# Editing a minibinder against a DUF1433 domain-containing protein

The target is a DUF1433 domain-containing protein from Bacillales.

Target sequence: MLRRILLLVLAALILQGCNDMSKEEKEEIVEKSTESAVQYFKEQKGWNVVINEHEFTDRTDGTEIFLFGYEKGNKDNKVHAMVNFAEGKYEVSLIGFDEDK

Starting binder sequence: QKKLYFEIEERFLEKLEKVYKIYEEKGEEEAKKELKKIIDELFAQSKKPKWLSKLGELDMSELKKVIENPENVEIEVN

Backbone model:
Amino acid sequence: MLRRILLLVLAALILQGCNDMSKEEKEEIVEKSTESAVQYFKEQKGWNVVINEHEFTDRTDGTEIFLFGYEKGNKDNKVHAMVNFAEGKYEVSLIGFDEDK
Amino acid sequence: QKKLYFEIEERFLEKLEKVYKIYEEKGEEEAKKELKKIIDELFAQSKKPKWLSKLGELDMSELKKVIENPENVEIEVN
Repeated sequence: MLRRILLLVLAALILQGCNDMSKEEKEEIVEKSTESAVQYFKEQKGWNVVINEHEFTDRTDGTEIFLFGYEKGNKDNKVHAMVNFAEGKYEVSLIGFDEDK
Repeated sequence: QKKLYFEIEERFLEKLEKVYKIYEEKGEEEAKKELKKIIDELFAQSKKPKWLSKLGELDMSELKKVIENPENVEIEVN
């Protein structure tokens, strides 16, 4: 019994060493980062935005995610956000947009 | 003809302020190298989005203006 528990713990540690991020971890980062970006645009610009694309950095040690979308009801206003997800914090570090509104 | 608008928050602003300090201590060539490095490191081995790569192309007077007013940054795009 104790030996089986130790084997499971060891296997889990090996899997973590072989994978930088799991599919589940990436999905959570996308969800939380999107929440942070949408809130940022609402609070700072007064915009309701739709986020419809994301891109992680190619770096294995990168902690930034890029989000892309547009202002709801104004698709000409393309929006971008960079979110830092280090340490379980989802902090907008930069936004970009096409319109001065 | 088109402009890109940016708002820069504290975490990224600190990186830009570090670049300007390098300019003051080591000169323009080293500062431009560091600025490009910061932007390139976001993308490491992949394509840079056009909108973000423009921040890596700023000269030191433009960078100072960004640092002084990070919530209202305009950059012209071709």

All structures and binding outcomes here are predictions, with no experimental measurements behind them.

## Variant 1

Would changing E to D at position 9 hurt how the binder sticks to the target?

Yes, it is predicted to hurt. The binder's loop residue E9 hydrogen-bonds to target Y40, rests against V92 and pairs backbones with S93. With aspartate, the binder cannot be placed reliably. The charge is unchanged, so the shorter side chain may simply fail to reach Y40. The parent sequence stays.

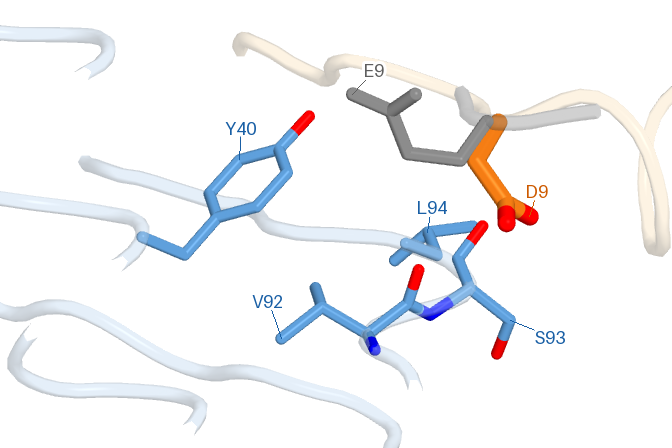
E to D at position 9, with the old side chain gray, the new one orange, and target Y40, V92, S93 and L94 blue. Throughout, dashed lines are the polar contacts of just the one model drawn; the text counts only contacts that most of the models share.

## Variant 2

After R to S at position 11, does the binder attach better than before?

No, it is expected to attach about as before. In the binder's first helix, R11 lies against target N84, whereas serine only grazes target S93. The long, charged side chain seems dispensable, but the edit is not kept.

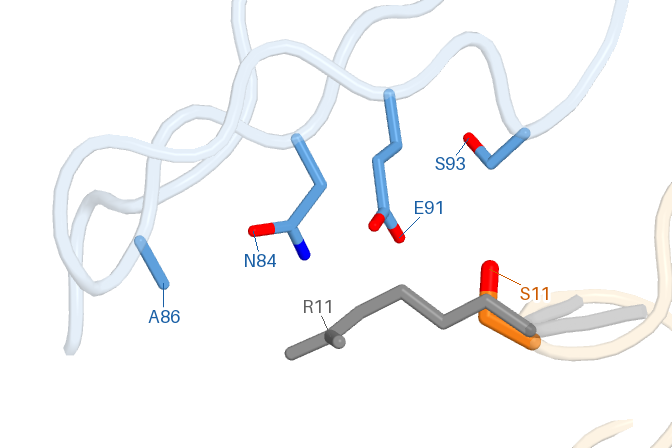
R to S at position 11, beside target N84, A86, E91 and S93.

## Variant 3

Is binding lower or higher after Y to R at position 5 and I to H at position 8?

Lower, by prediction. In the binder's first strand, Y5 pairs backbones with target F97 and lies along F97 to D100, while I8 meets target L94. The variant has no dependable bound position. More polar side chains may spoil this packing, though neither edit can be blamed alone. Both are dropped.

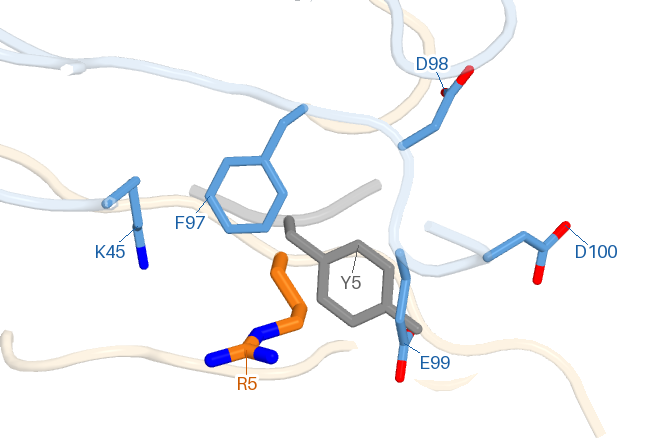
Y to R at position 5, beside target K45, F97, D98, E99 and D100.

## Variant 4

Would L to R at position 52 weaken the binder's hold?

No, the prediction shows no real effect. L52, in the binder's third helix, touches target F66, while arginine finds no lasting partner. Binder F12 gains contact with target L94, which may compensate. The parent sequence is unchanged.

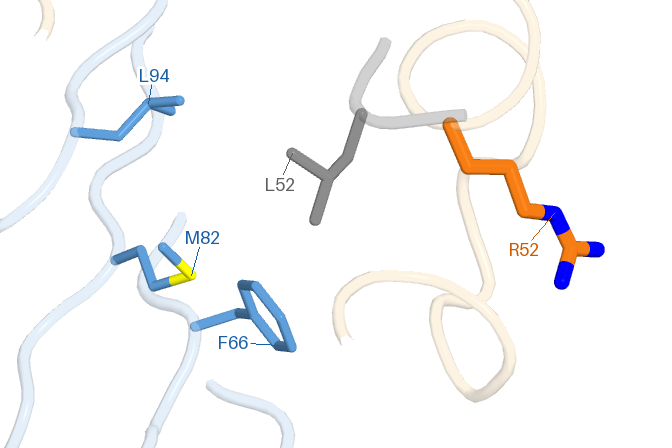
L to R at position 52, near target F66, M82 and L94.

## Variant 5

Can you say whether the binder attaches better after I to Y at position 8 and W to Q at position 51?

It is predicted to attach less well. Binder I8 and the third helix's W51 both meet target L94, and W51 also covers target H80 and G96. No trustworthy complex emerges. Tyrosine might crowd the strand, or glutamine might leave the patch uncovered, but the effects cannot be separated. Neither edit is kept.

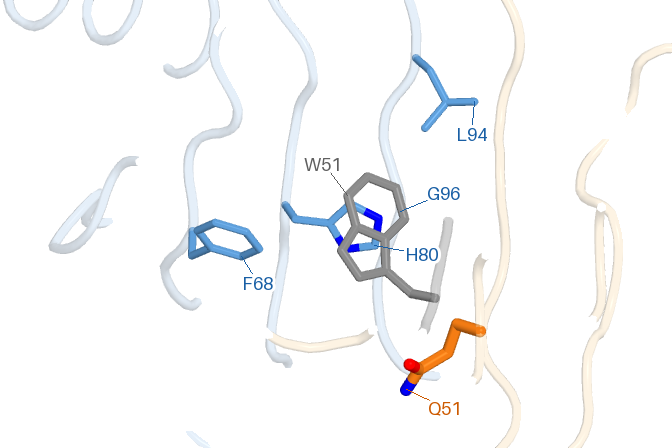
W to Q at position 51, with target F68, H80, L94 and G96.

## Variant 6

Does L to M at position 4 make binding lower or higher?

Neither; computed binding is essentially the same. This first-strand binder residue only skims target F97 and D98, and methionine adds a faint touch on H80. Swapping similar nonpolar side chains at the margin apparently matters little, and leucine stays.

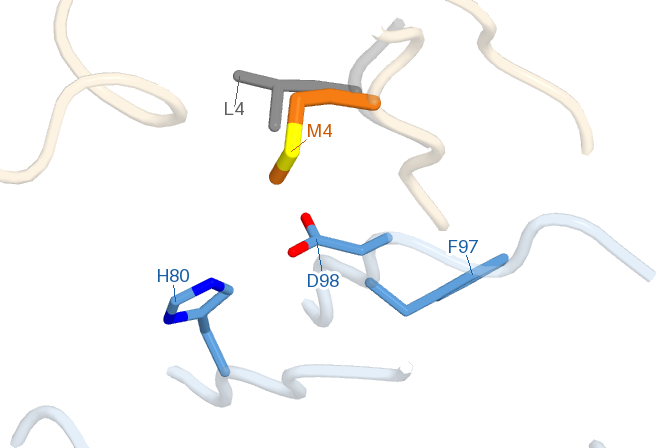
L to M at position 4, near target H80, F97 and D98.

## Variant 7

Would E to I at position 7, together with F to Y at position 43, hurt binding?

No, it is predicted to help greatly, and this variant becomes the parent sequence. On the binder's first strand, isoleucine gives up glutamate's hydrogen bond to target Y40 and salt bridge to K45, but keeps the backbone pairing and packing with I95. A branched, nonpolar side chain suits a strand and plausibly suits that nonpolar neighbor too.

In the second helix, binder F43 brushes target D58 and F66, and Y43 brushes only D58. Elsewhere, binder F6, F12 and E41 gain contacts with target G96, L94 and R59, respectively, while binder E9 loses target V92 and binder W51 loses G96. The credit belongs to the pair of edits.

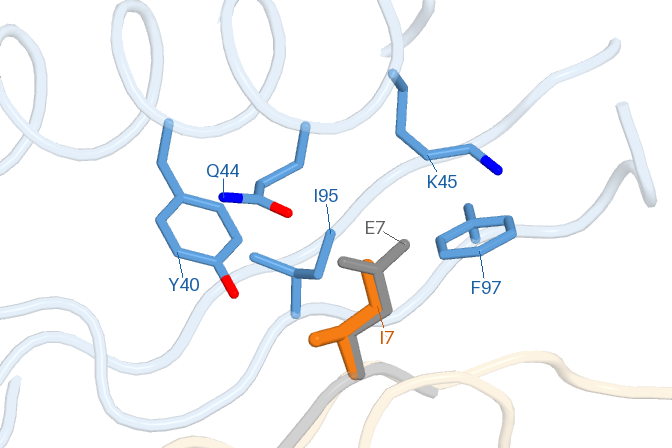
E to I at position 7, among target Y40, Q44, K45, I95 and F97.

## Variant 8

With R to L at position 11 and E to R at position 41, does the binder attach better?

No, modelled attachment is about as before. Binder L11 still touches target N84 and E91, without arginine's salt bridge to E91. In the second helix, position 41 trades a salt bridge with target R59 for a like charge beside it. Neither bridge appears essential. The parent sequence stays.

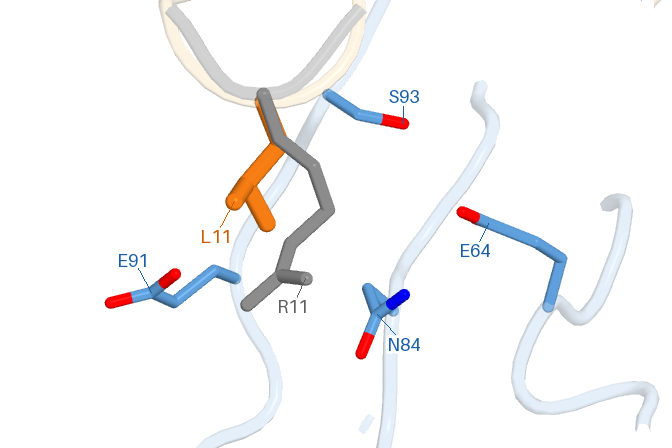
R to L at position 11, with target E64, N84, E91 and S93.

## Variant 9

Is binding lower or higher after K to R at position 48?

Neither; it is predicted to be much the same. Both side chains are positive, and neither holds onto the target from this binder loop. Nearby, a hydrogen bond to target E55 passes from binder S46 to Y43. Lysine is retained.

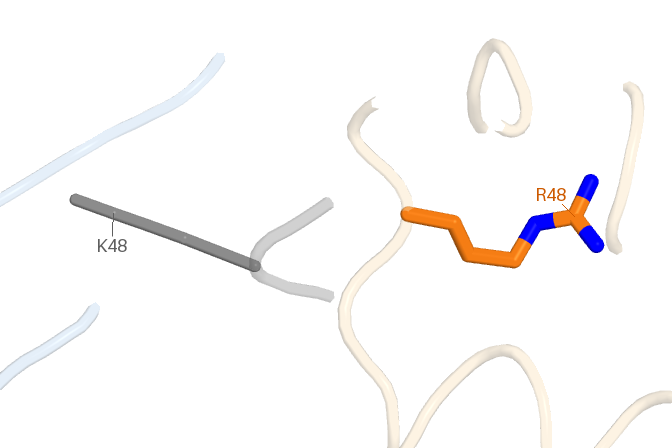
K to R at position 48, with the old binder laid onto the new pose and no target residue close enough to draw.

## Variant 10

Would E to R at position 41, on its own, hurt how the binder sticks?

No, no real effect is expected. The salt bridge to target R59 disappears, and the new arginine only just reaches target D61. Salt bridges often contribute little when water competes for the charges, which may apply here. Glutamate stays.

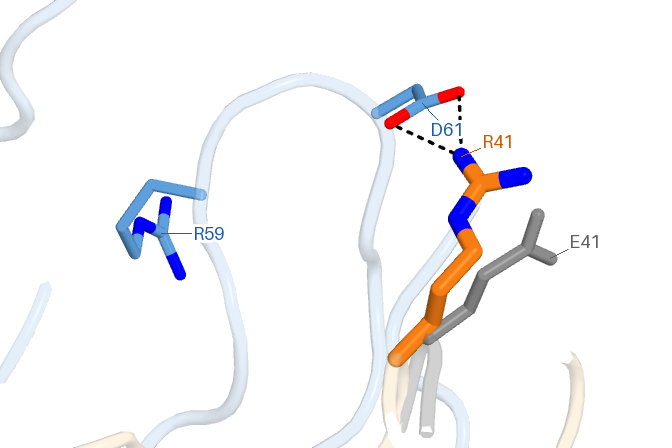
E to R at position 41, near target R59 and D61.

## Variant 11

Does the binder attach better after Y to K at position 5 and L to I at position 52?

No, it is predicted to attach far less well, with no reliable docking position. The edits remove the binder ring lying along target F97 to D100 and reshape the side chain touching target F66. Since position 52 tolerates arginine in variant 4, losing Y5 is the likelier cause, though it is not isolated. Both edits are discarded.

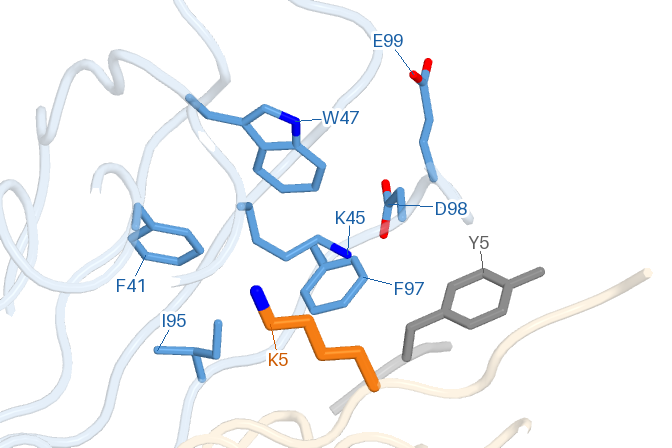
Y to K at position 5, with the variant laid onto the earlier design's pose beside target F41, K45, W47, I95, F97, D98 and E99.

## Variant 12

After I to N at position 7, is binding lower or higher?

Predicted binding is lower. Binder N7 keeps the backbone pairing with target I95 and also touches Y40, but binder K2 loses its salt bridge to target D98, among other shifts. Asparagine is polar and less inclined to form strands, so the result suggests that isoleucine's shape and nonpolar surface matter. I7 stays.

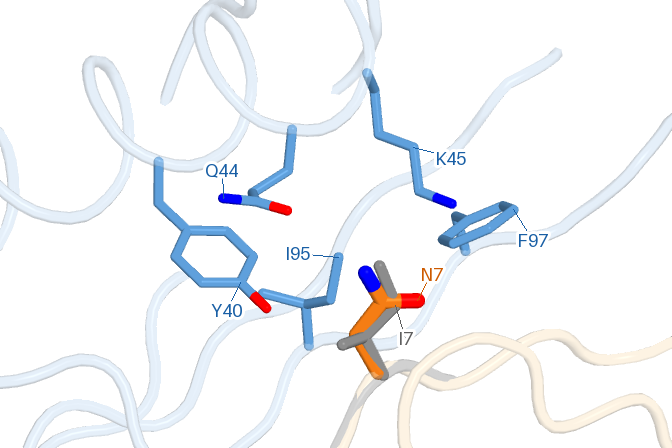
I to N at position 7, among target Y40, Q44, K45, I95 and F97.

## Variant 13

Would R to P at position 11 harm binding?

Yes, it is expected to. Proline still touches target N84 but loses the salt bridge to E91, and neighboring binder F12 leaves target S93. Serine and leucine are tolerated here, so lost charge is a poor explanation. More likely, proline's constrained backbone disturbs the first helix. The edit is dropped.

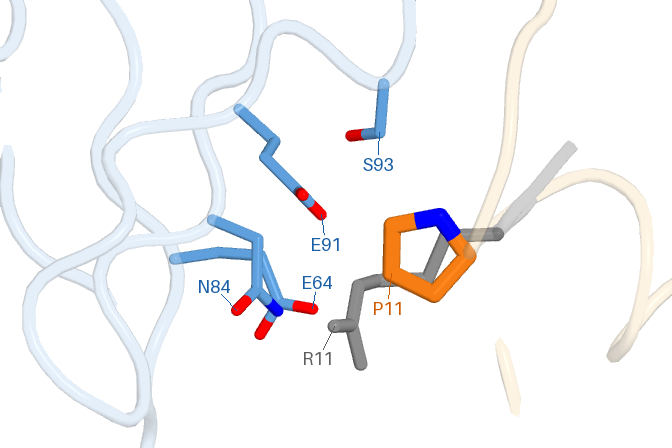
R to P at position 11, with target E64, N84, E91 and S93.

## Variant 14

Can you say whether Y to F at position 5 and F to Y at position 12 make the binder attach better?

Modelled attachment is far weaker. Binder F5 keeps most of tyrosine's contacts but loses target D100. In the first helix, F12 meets target M82, S93 and L94, while Y12 retains only M82. Binder F6 and I8 also come away from L94. A hydroxyl intruding on this nonpolar cluster could explain the drop, although either edit may contribute. Neither is kept.

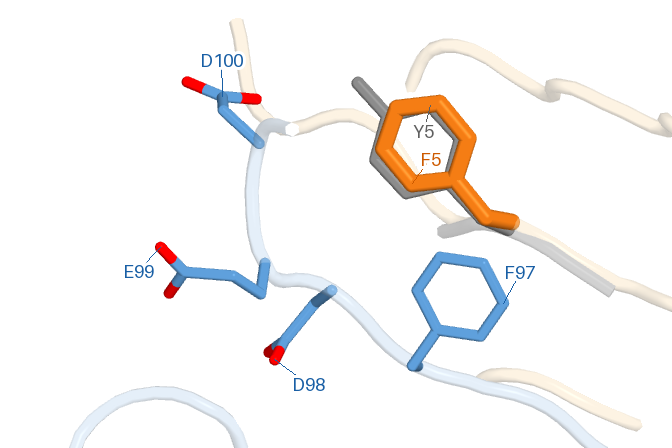
Y to F at position 5, beside target F97, D98, E99 and D100.

## Variant 15

Is binding lower or higher with E to G at position 41?

Neither; the prediction is essentially unchanged. Glycine gives up the salt bridge and nearly all contact with target R59, further evidence that this binder side chain adds little. The parent sequence stays.

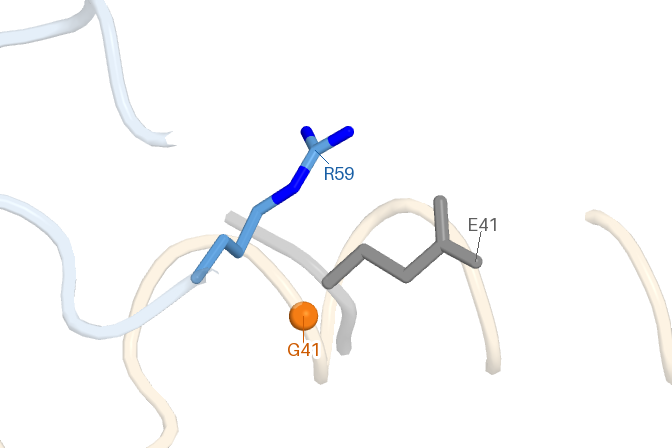
E to G at position 41, beside target R59.

## Variant 16

Would A to G at position 44 hurt the binder's grip?

No, it is actually predicted to help, and the edit joins the parent sequence. In this binder loop, alanine rests against target E55 and F66, while glycine only lightly meets D58 and R59.

Its neighbors change too. Binder E41 gains a backbone hydrogen bond to target R59. Binder Y43 pairs backbones with target D58 and hydrogen-bonds to target E55, which binder S46 releases. Glycine permits backbone angles that alanine disfavors, and may let this segment settle against the target's loop.

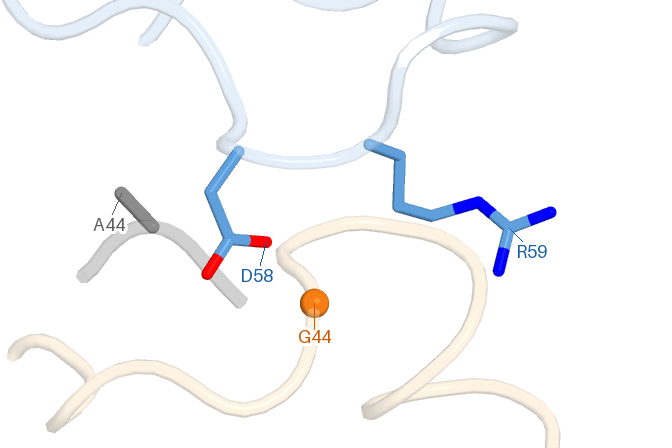
A to G at position 44, with the old binder laid onto the new pose near target D58 and R59.

## Variant 17

After A to G at position 31 and Q to N at position 45, does the binder attach better?

No, it is expected to attach less well. Binder position 31, in the second helix, has no stable target contact either way. In the loop, N45 preserves glutamine's backbone hydrogen bond to target D58, but binder Y43 loses its pairing with D58. Glycine may loosen the helix, or asparagine may shift the loop. Both edits are set aside.

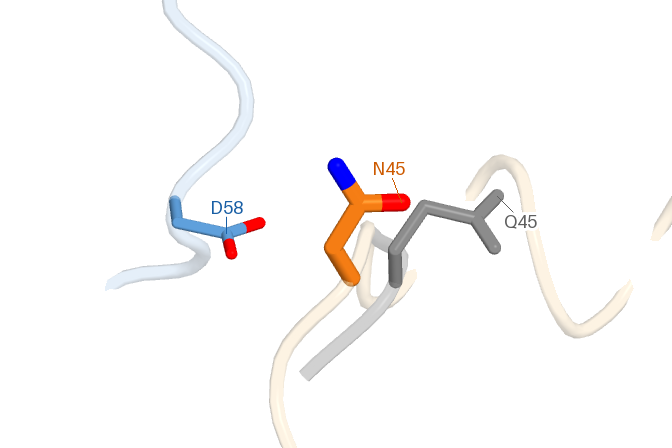
Q to N at position 45, beside target D58.

## Variant 18

Is binding lower or higher after E to R at position 41 and P to A at position 49?

Computed binding is lower. Binder position 41 loses its backbone hydrogen bond to target R59 and only skirts that loop. Binder A49 touches target F68 as proline does, yet binder Y43 and Q45 lose their bonds to target D58. The arginine is harmless in variant 10, which points toward the proline's removal, although the parent sequence has since changed. Neither edit is kept.

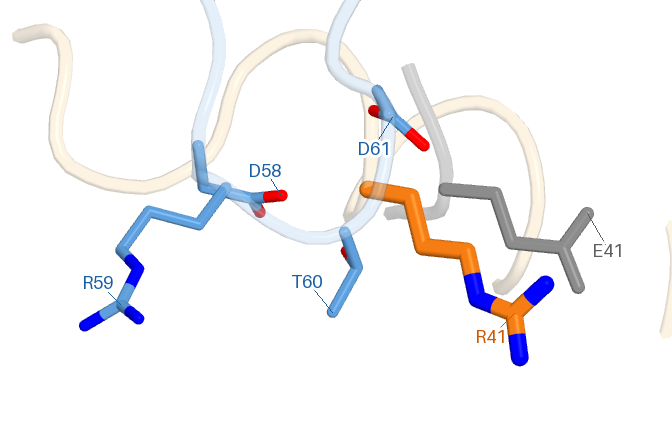
E to R at position 41, near target D58, R59, T60 and D61.

## Variant 19

Would P to A at position 49, by itself, hurt binding?

Yes, it is predicted to hurt. This binder loop residue moves from target F68 to F66, and the hydrogen bonds gained by binder E41 and Y43 in variant 16 vanish. A new salt bridge from binder K48 to target E53 apparently fails to compensate. Proline's rigidity probably holds the loop in shape, and P49 stays.

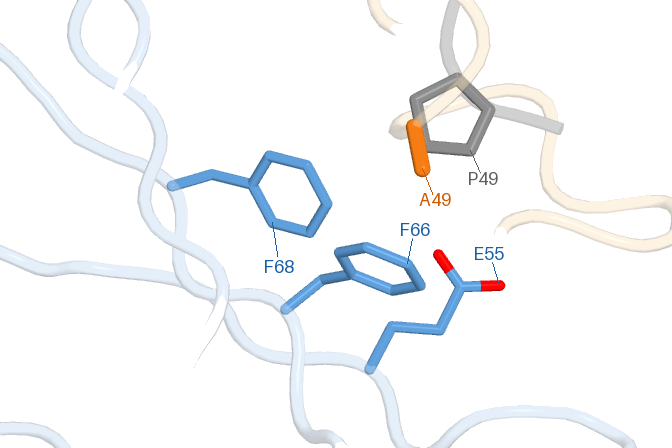
P to A at position 49, with target E55, F66 and F68.

## What this target wants from a binder

The best design is variant 16, predicted to bind far better than the start, with a confidently modelled interface. It carries E to I at position 7, F to Y at position 43 and A to G at position 44.

Final sequence: QKKLYFIIEERFLEKLEKVYKIYEEKGEEEAKKELKKIIDELYGQSKKPKWLSKLGELDMSELKKVIENPENVEIEVN

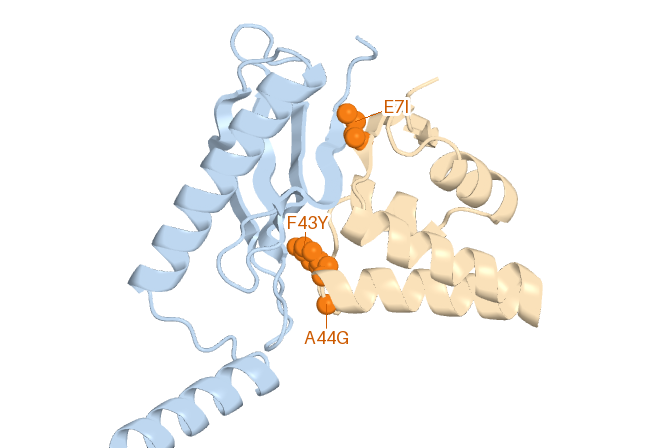
The final complex, with the target pale blue, the binder pale orange and side chains that differ from the start as orange spheres.

The predictions favor a binder strand and adjoining loop whose Y5, I7 and E9 pair backbones with target F97, I95 and S93. They point to an aromatic ring at 5, a branched nonpolar side chain at 7 and glutamate's full length at 9. Nonpolar binder residues cover the adjacent surface: F6, I8 and W51 on target L94, and F12 and L42 on target M82.

They also favor flexible G44 and rigid P49 in the binder, which appear to position Y43 and its neighbors for hydrogen bonds to target E55, D58 and R59.

Binder positions 4, 11, 41, 48 and 52 tolerate some substitution, and the salt bridges tested seem dispensable. The predictions argue against proline at 11, asparagine at 7, shortening E9 and replacing P49 with alanine. Less certainly, because those edits come in pairs, they discourage positive charge at 5 and added polarity at 8, 12 or 51.